Substitutions in a minibinder against a Rubrivivax Crp/Fnr family regulator

A helix-borne phenylalanine, with two aspartates close by, marked the site studied on this Crp/Fnr family transcriptional regulator from Rubrivivax. The structures and binding effects described here are all computed, and none was measured.

Target sequence, possibly a single domain: MSCAAGANIFRTGSPTHSVFFVQTGAVRLLRFGRAGEEVVLHEARAGEFFAEASLDSPRYHCDAVASEPSELLQVPAAALRDLLEVDGDFARQWAALLARQLRDVRSRVERLSLKGAAERVRHLLACEGRGPRCEMVLEGTLKDLARDLGLTHETLYRTLAAMERDGVIERHEKVLRLAK

Starting binder, 64 residues: MSKSEEEFLELLAELVEELKEEGNSDEAIIAFLREMLKLNGINPEKIPEYLENFEKMIEEKEKK

The predicted pose of the binder on its target:
């Protein structure tokens, strides 16, 4: 299933027919606030599933929109449910996958409760960065990062510049890490 | 190959039929199968062989 950037894949409340797998590209899972503002719940990238949280629900719990040109696999929800029922080893690994996703969501909830933009950036690096300096390779644009942090693009730019100037972080191309 | 591996591969082969019926491309199906094999803990050294078997199966069905 080929999707252009901005294509809607499913809407909140639509009947759950499929779970999806991203072959290439990226898909944003989101809801809309009362003023029409986008609230990004998660972004699925190549090698990841999405809509798996709706597998045991008659209807999807969010909107799904391609953030870039994407190639997707549609997995019938019934077929995936049947596989989970008959193969206990696979079901255990599926549960482990879901548990990892839950921990990531909980970390994001904690991060969004932080009041300062710099605190959110440090928290992201501490949670998702690797090695002693919490190094992270940015998969998307800084615009995408701002969205994930619940910041405006302008606020993120100013925050990163200030953190870099103050010697808190370092940036090299698409690599972001703590300075010490 | 263990018996649980063999059973899983048979289930995946059945799933491929449903994925084709949904209109998924062969490339998407193969990418998905790779990740399913990884998720289930299949020996990484065996994955290319298993994927080749799926590719042949898919190609033969398309010629009909």
């Amino acid at each position: 299933m080929s999707c252009a950037a901005g294509a809607n894949i499913f809407r909140t409340g639509s009947p759950t027919h499929s779970v999806f797998f991203v072959q290439t590209g990226a898909v944003r899972l989101l809801r809309f606030g009362r003023a029409g503002e986008e609230v990004v719940l998660h972004e699925a990238r190549a090698g990841e599933f999405f809509a798996e949280a709706s597998l045991d629900s008659p209807r999807y719990h969010c909107d799904a929109v391609a953030s870039e040109p994407s190639e997707l696999l549609q997995v019938p929800a019934a077929a995936l449910r049947d596989l989970l029922e008959v193969d206990g080893d696979f079901a255990r690994q599926w549960a482990a996958l879901l548990a990892r996703q839950l921990r990531d969501v909980r970390s994001r909830v904690e991060r969004l409760s932080l009041k300062g933009a710099a605190e959110r950036v440090r928290h992201l690096l501490a949670c998702e960065g690797r090695g002693p300096r919490c190094e992270m390779v940015l998969e998307g644009t800084l615009k995408d990062l701002a969205r994930d942090l619940g910041l405006t693009h302008e606020t993120l730019y100013r925050t990163l510049a200030a953190m870099e100037r103050d010697g808190v972080i370092e940036r090299h191309e698409k690599v972001l890490r703590l300075a010490k | 190959m263990s018996k649980s591996e063999e059973e899983f591969l048979e289930l995946l082969a059945e799933l491929v039929e449903e994925l084709k019926e949904e209109g998924n491309s062969d490339e998407a199906i193969i990418a998905f199968l790779r990740e399913m094999l990884k998720l289930n803990g299949i020996n990484p050294e065996k994955i290319p062989e298993y994927l080749e078997n799926f590719e042949k199966m898919i190609e033969e069905k398309e010629k009909k």

That phenylalanine, target F90, lay next to a hydrophobic strand surface formed by F21, F49, L73 and V75. The binder covered both regions with its first two helices and their connecting loop. All substitutions were in the binder, and each mutant was built from and compared with the best design so far.

The S4G/E7K mutant came out behind the starting design in the prediction. In the first helix, S4 had only grazed target D89, and neither new residue touched the target steadily. Binder L11 lost contact with target D87. Glycine may have loosened the helix, but the contacts gave no clear explanation.

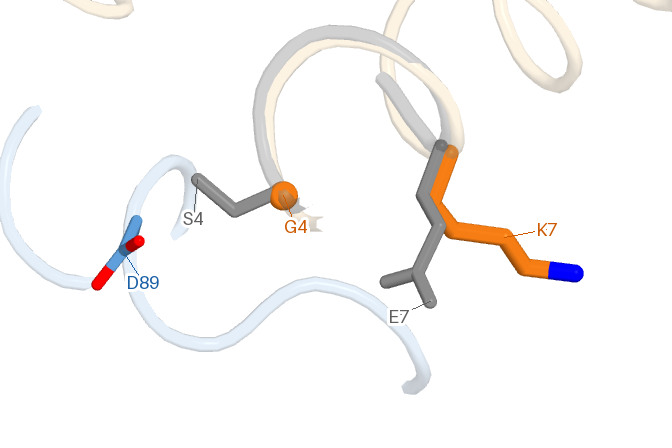
S4G and E7K near target D89, with old side chains in gray, new ones in orange and target residues in blue. The close-ups each come from a single predicted structure, whose polar contacts are dashed; some don't hold up in repeat predictions, and the text doesn't count them.

F32Y with L39I scored far below the start, and no reliable binding pose emerged. In the second helix, F32 had rested against target F21, F49, L73 and V75, and L39 against target F90, Q93 and W94. A hydroxyl on a greasy surface or a β-branched residue in the helix could each have been responsible.

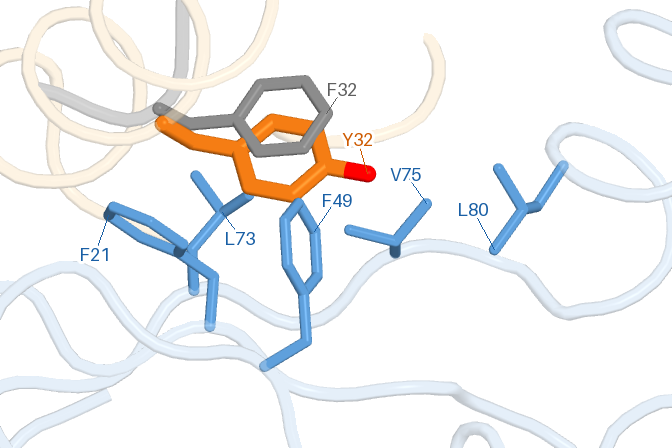
F32Y superimposed on the earlier pose, with target F21, F49, L73 and V75.

N24D with A28L gave a large predicted loss, again without a dependable pose. Loop residue N24 had touched target L73 and hydrogen-bonded to the backbone of Q74, while A28 in the second helix also met L73. Aspartate cannot donate a side-chain hydrogen bond, which may have mattered, though the added bulk at 28 was also a candidate.

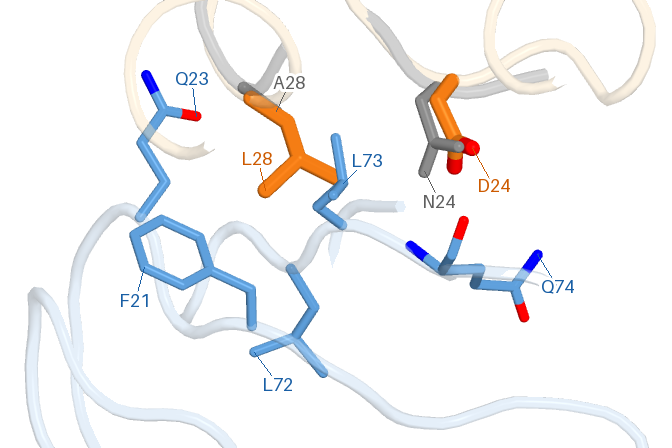
A28L and N24D overlaid on the earlier pose, beside target Q23, L73 and Q74.

E35K with N40R came out ahead in the prediction and became the best design so far. Like the glutamate before it, K35 lay against target F21, but it also reached F49 and hydrogen-bonded to the backbone of G47. N40 had only brushed the target, whereas R40 leaned on F90 and formed salt bridges with D87 and D89. Both second-helix residues plausibly helped, offsetting contacts lost by binder L19 and E22.

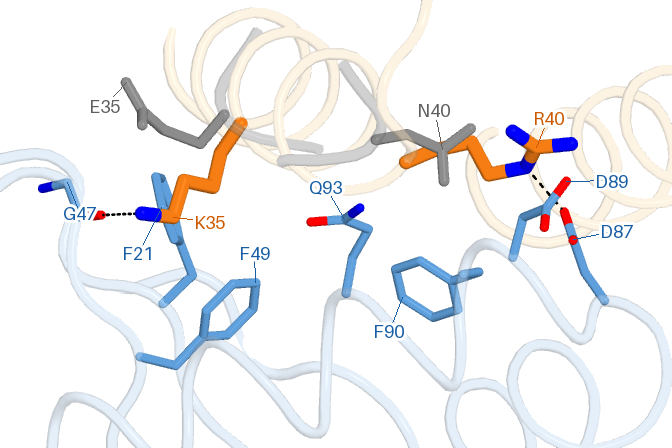
N40R and E35K with target F21, G47, F49, D87, D89 and F90.

L12M with R40E was computed to be unfavorable. Position 12 skimmed target L83 as either residue. E40, however, replaced the salt bridges with a negative charge near target D87 and D89, and binder F8 slipped off D87 and F90. Repulsion was the likeliest cause.

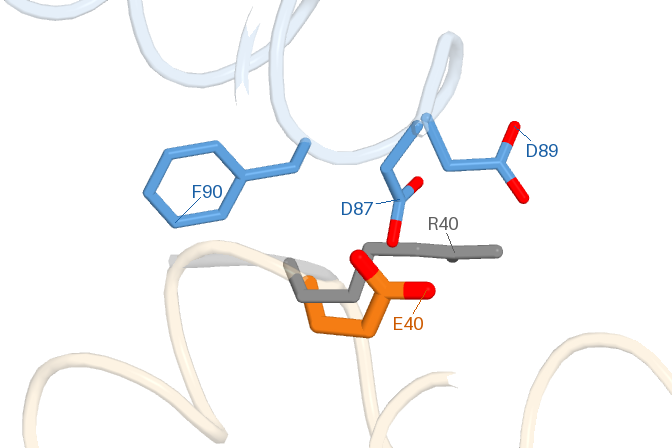
R40E beside target D87, D89 and F90.

The F8A/L11F mutant fell far behind in the prediction. In the first helix, F11 kept the leucine's contacts with target D82, L83 and V86. A8 hardly reached target D87, where the phenylalanine had covered L83, D87 and F90, so the missing ring probably explained much of the loss.

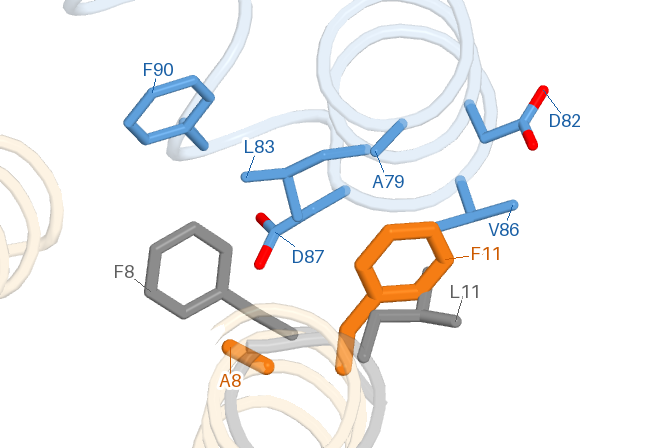
L11F and F8A with target D82, L83, V86, D87 and F90.

K20V with A28L brought a predicted gain, and this mutant, which retained K35 and R40, became the best design so far. Position 20 had no lasting target contact before or after. A28 had touched only target Q23 in this background, while leucine extended to L72 and L73, suggesting better filling of the strand surface. The earlier loss with A28L therefore probably reflected N24D or the different background.

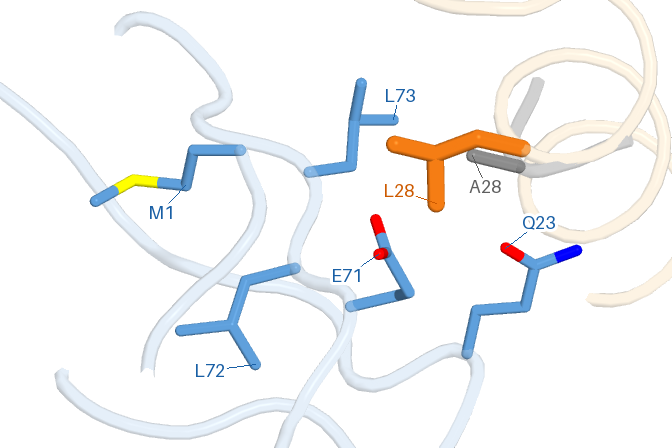
A28L against target Q23, L72 and L73.

E18F with E22K left the prediction essentially unchanged and was not kept. F18 settled against target P76, which the glutamate had only brushed, and K22 gave up a faint contact with target Q74. This end of the first helix appeared peripheral.

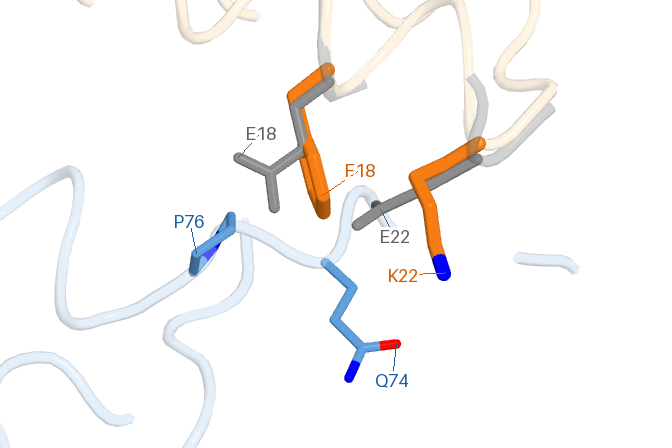
E18F and E22K near target Q74 and P76.

L19F with E22K also scored level with the best design so far and was set aside. F19 kept the leucine's contact with target L73 and added V75, while K22 again made no steady contact. Binder L15 lost V75, so the ring may simply have taken over from its neighbor.

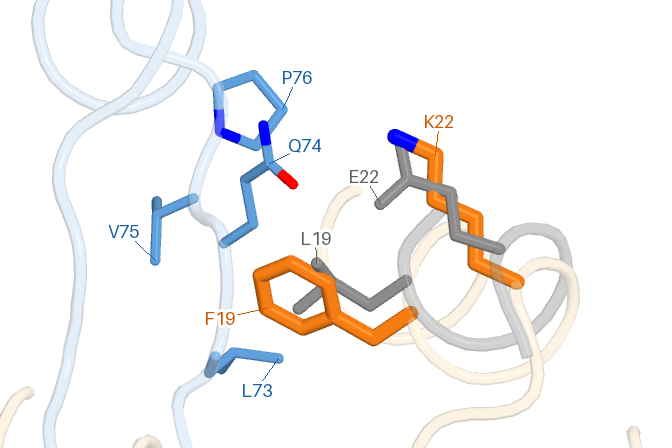
L19F and E22K with target L73, Q74, V75 and P76.

L11R with L19F made no clear predicted difference and was not carried forward. R11 stayed against target L83 and V86 and formed a salt bridge with D82, and F19 spread to target V75 and P76. Binder L39 meanwhile shifted from target F90 and W94 toward F49, so gains and losses may have cancelled.

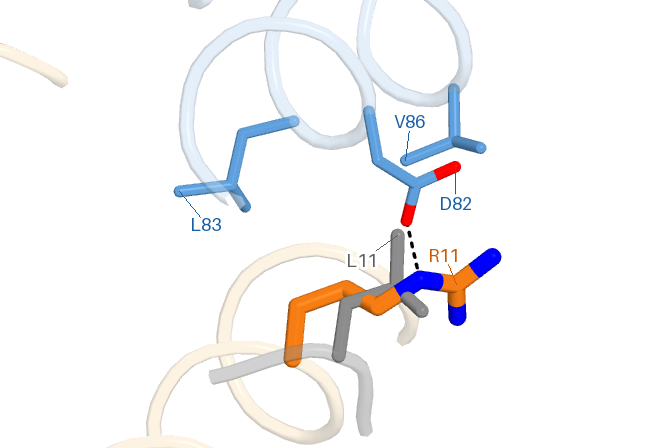
L11R with target D82, L83 and V86.

N24Q with E27V scored below the best design so far. Q24 still touched target L73 and made a hydrogen bond to the Q74 backbone that N24 lacked in this background. V27 lost the backbone hydrogen bond from position 27 to target Q23, and binder L19 left target L73. Valine may have disturbed the start of the second helix.

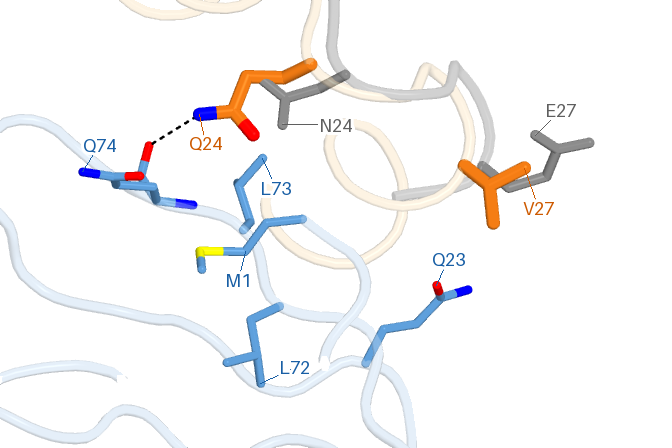
N24Q and E27V near target Q23, L73 and Q74.

F32G with L39F produced a predicted loss. F39 preserved the contacts with target F90, Q93 and W94 and added L97. G32 scarcely reached the strand surface that the phenylalanine had covered, and the resulting gap, with glycine's poor helix propensity, probably outweighed any benefit.

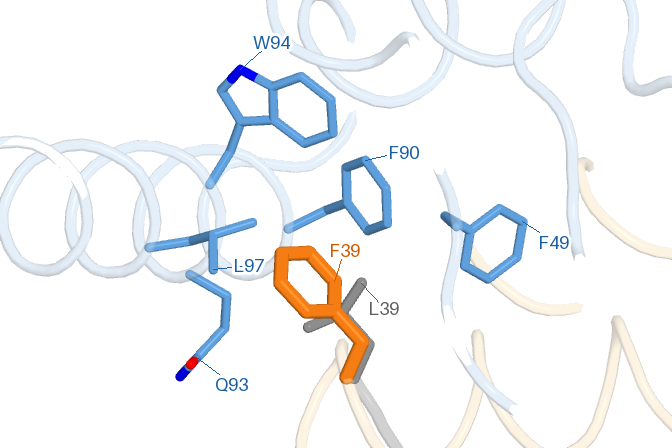
L39F with target F90, Q93, W94 and L97.

L11R with K64Q was computed to be neutral and was not adopted. The binder's last residue stayed clear of the target in both forms. R11 again paired with target D82 while lying along L83 and V86, so its salt bridge apparently offered no net advantage over leucine.

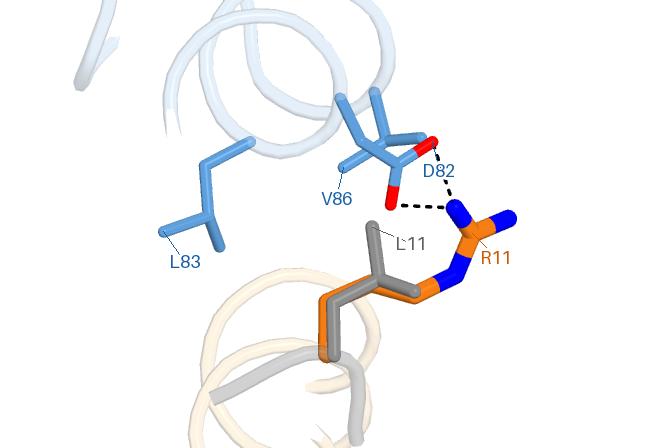
L11R alongside target D82, L83 and V86.

E18P with F32H was computed to be strongly unfavorable, and the binder found no convincing pose. E18 had only grazed target P76, but proline there could have broken the first helix. Histidine placed a polar ring where F32 had met the hydrophobic strands. Either could have sufficed.

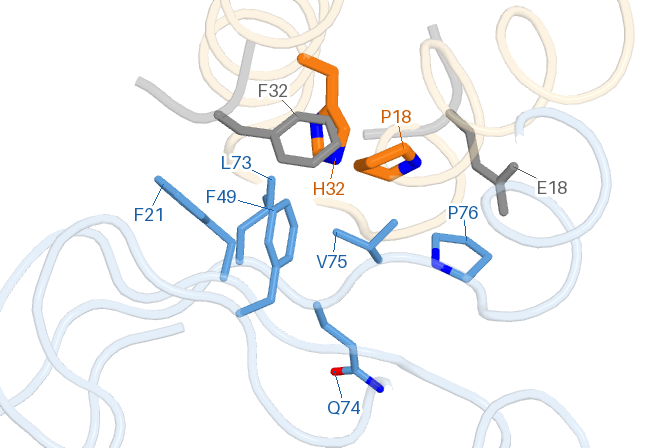
F32H and E18P placed on the earlier pose, with target F21, F49, L73, V75 and P76.

L28A with R40H came out far behind in the prediction. A28 still touched target Q23 and L73 but no longer L72. H40 lay on target F90 and hydrogen-bonded to D87, yet the shorter, largely uncharged side chain formed no salt bridges. Both changes plausibly weakened the interface.

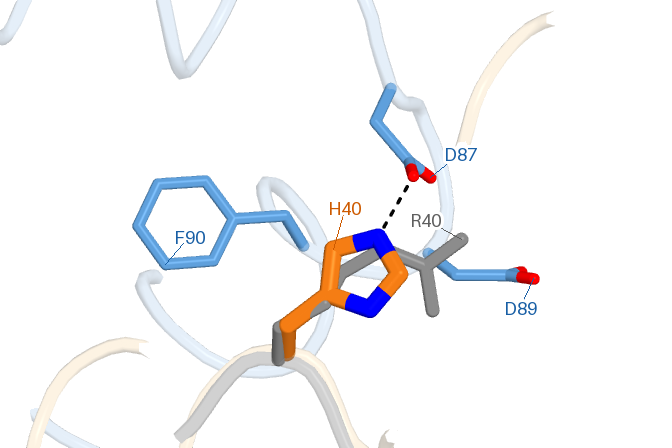
R40H with target D87, D89 and F90.

L11W with L28V scored about even with the best design so far, which was retained. W11 traded target D82 and V86 for A79 while keeping L83, and V28 lost target L72. Binder F8 left target D87 and F90, but new hydrogen bonds from the binder's N-terminus to the backbone of target G88 and D89 may have compensated.

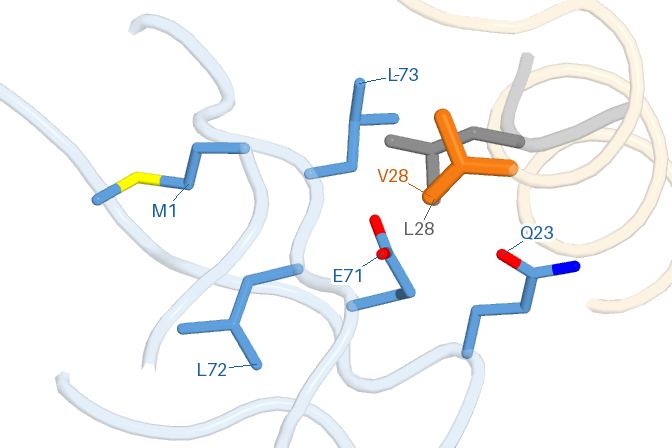
L28V near target Q23, L72 and L73.

F8N with L28N gave a large predicted loss and no trustworthy pose. F8 had covered target L83, D87 and F90, and L28 had met target Q23, L72 and L73. Small polar amides probably suited these largely hydrophobic contacts poorly, though their effects could not be separated.

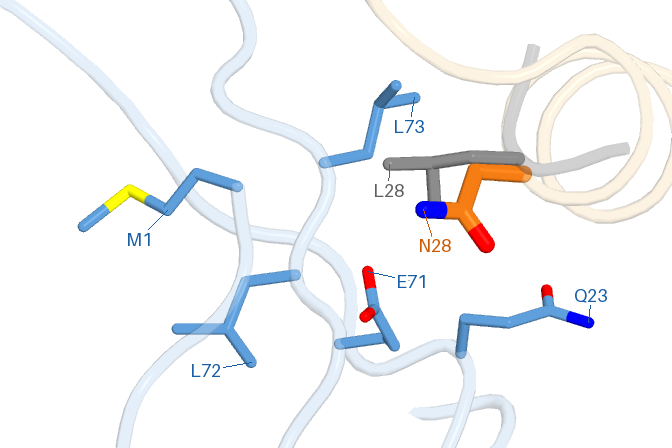
L28N modelled on the earlier pose, with target Q23, L72 and L73.

The best design overall carried K20V, A28L, E35K and N40R. It scored far above the start in the prediction, and its interface was modelled with confidence.

Final binder: MSKSEEEFLELLAELVEELVEEGNSDELIIAFLRKMLKLRGINPEKIPEYLENFEKMIEEKEKK

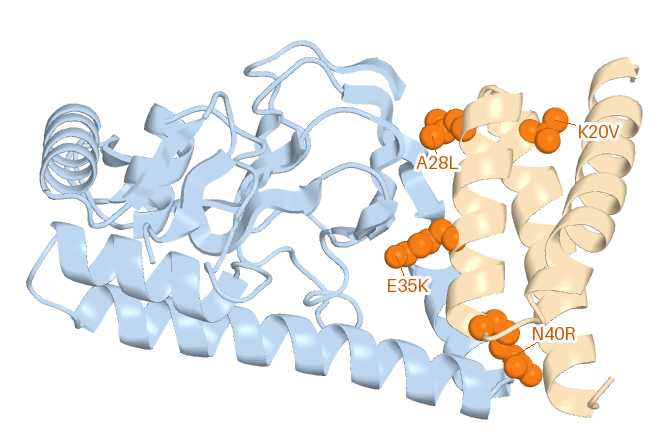
The final complex, with the target in pale blue, the binder in pale orange and side chains differing from the start as orange spheres.

The predictions favored a hydrophobic core with positive charge at its edge, although paired substitutions left individual contributions uncertain. The core comprised binder F32 on target F21, F49, L73 and V75, binder F8 on target L83 and F90, and binder M36 and L39 around target F90. Binder position 28 suited an aliphatic side chain, leucine or possibly valine, near target Q23 and L73. At the edge, the preferred residues were arginine at 40, facing target D87 and D89, and lysine at 35, reaching the backbone of target G47. Binder position 11 accepted several long or bulky side chains, and aromatic rings at 18 or 19 brought no evident gain. The predictions argued against small or polar residues at 8 and 32, negative charge at 40 and probably 24, and glycine or proline within the contacting helices.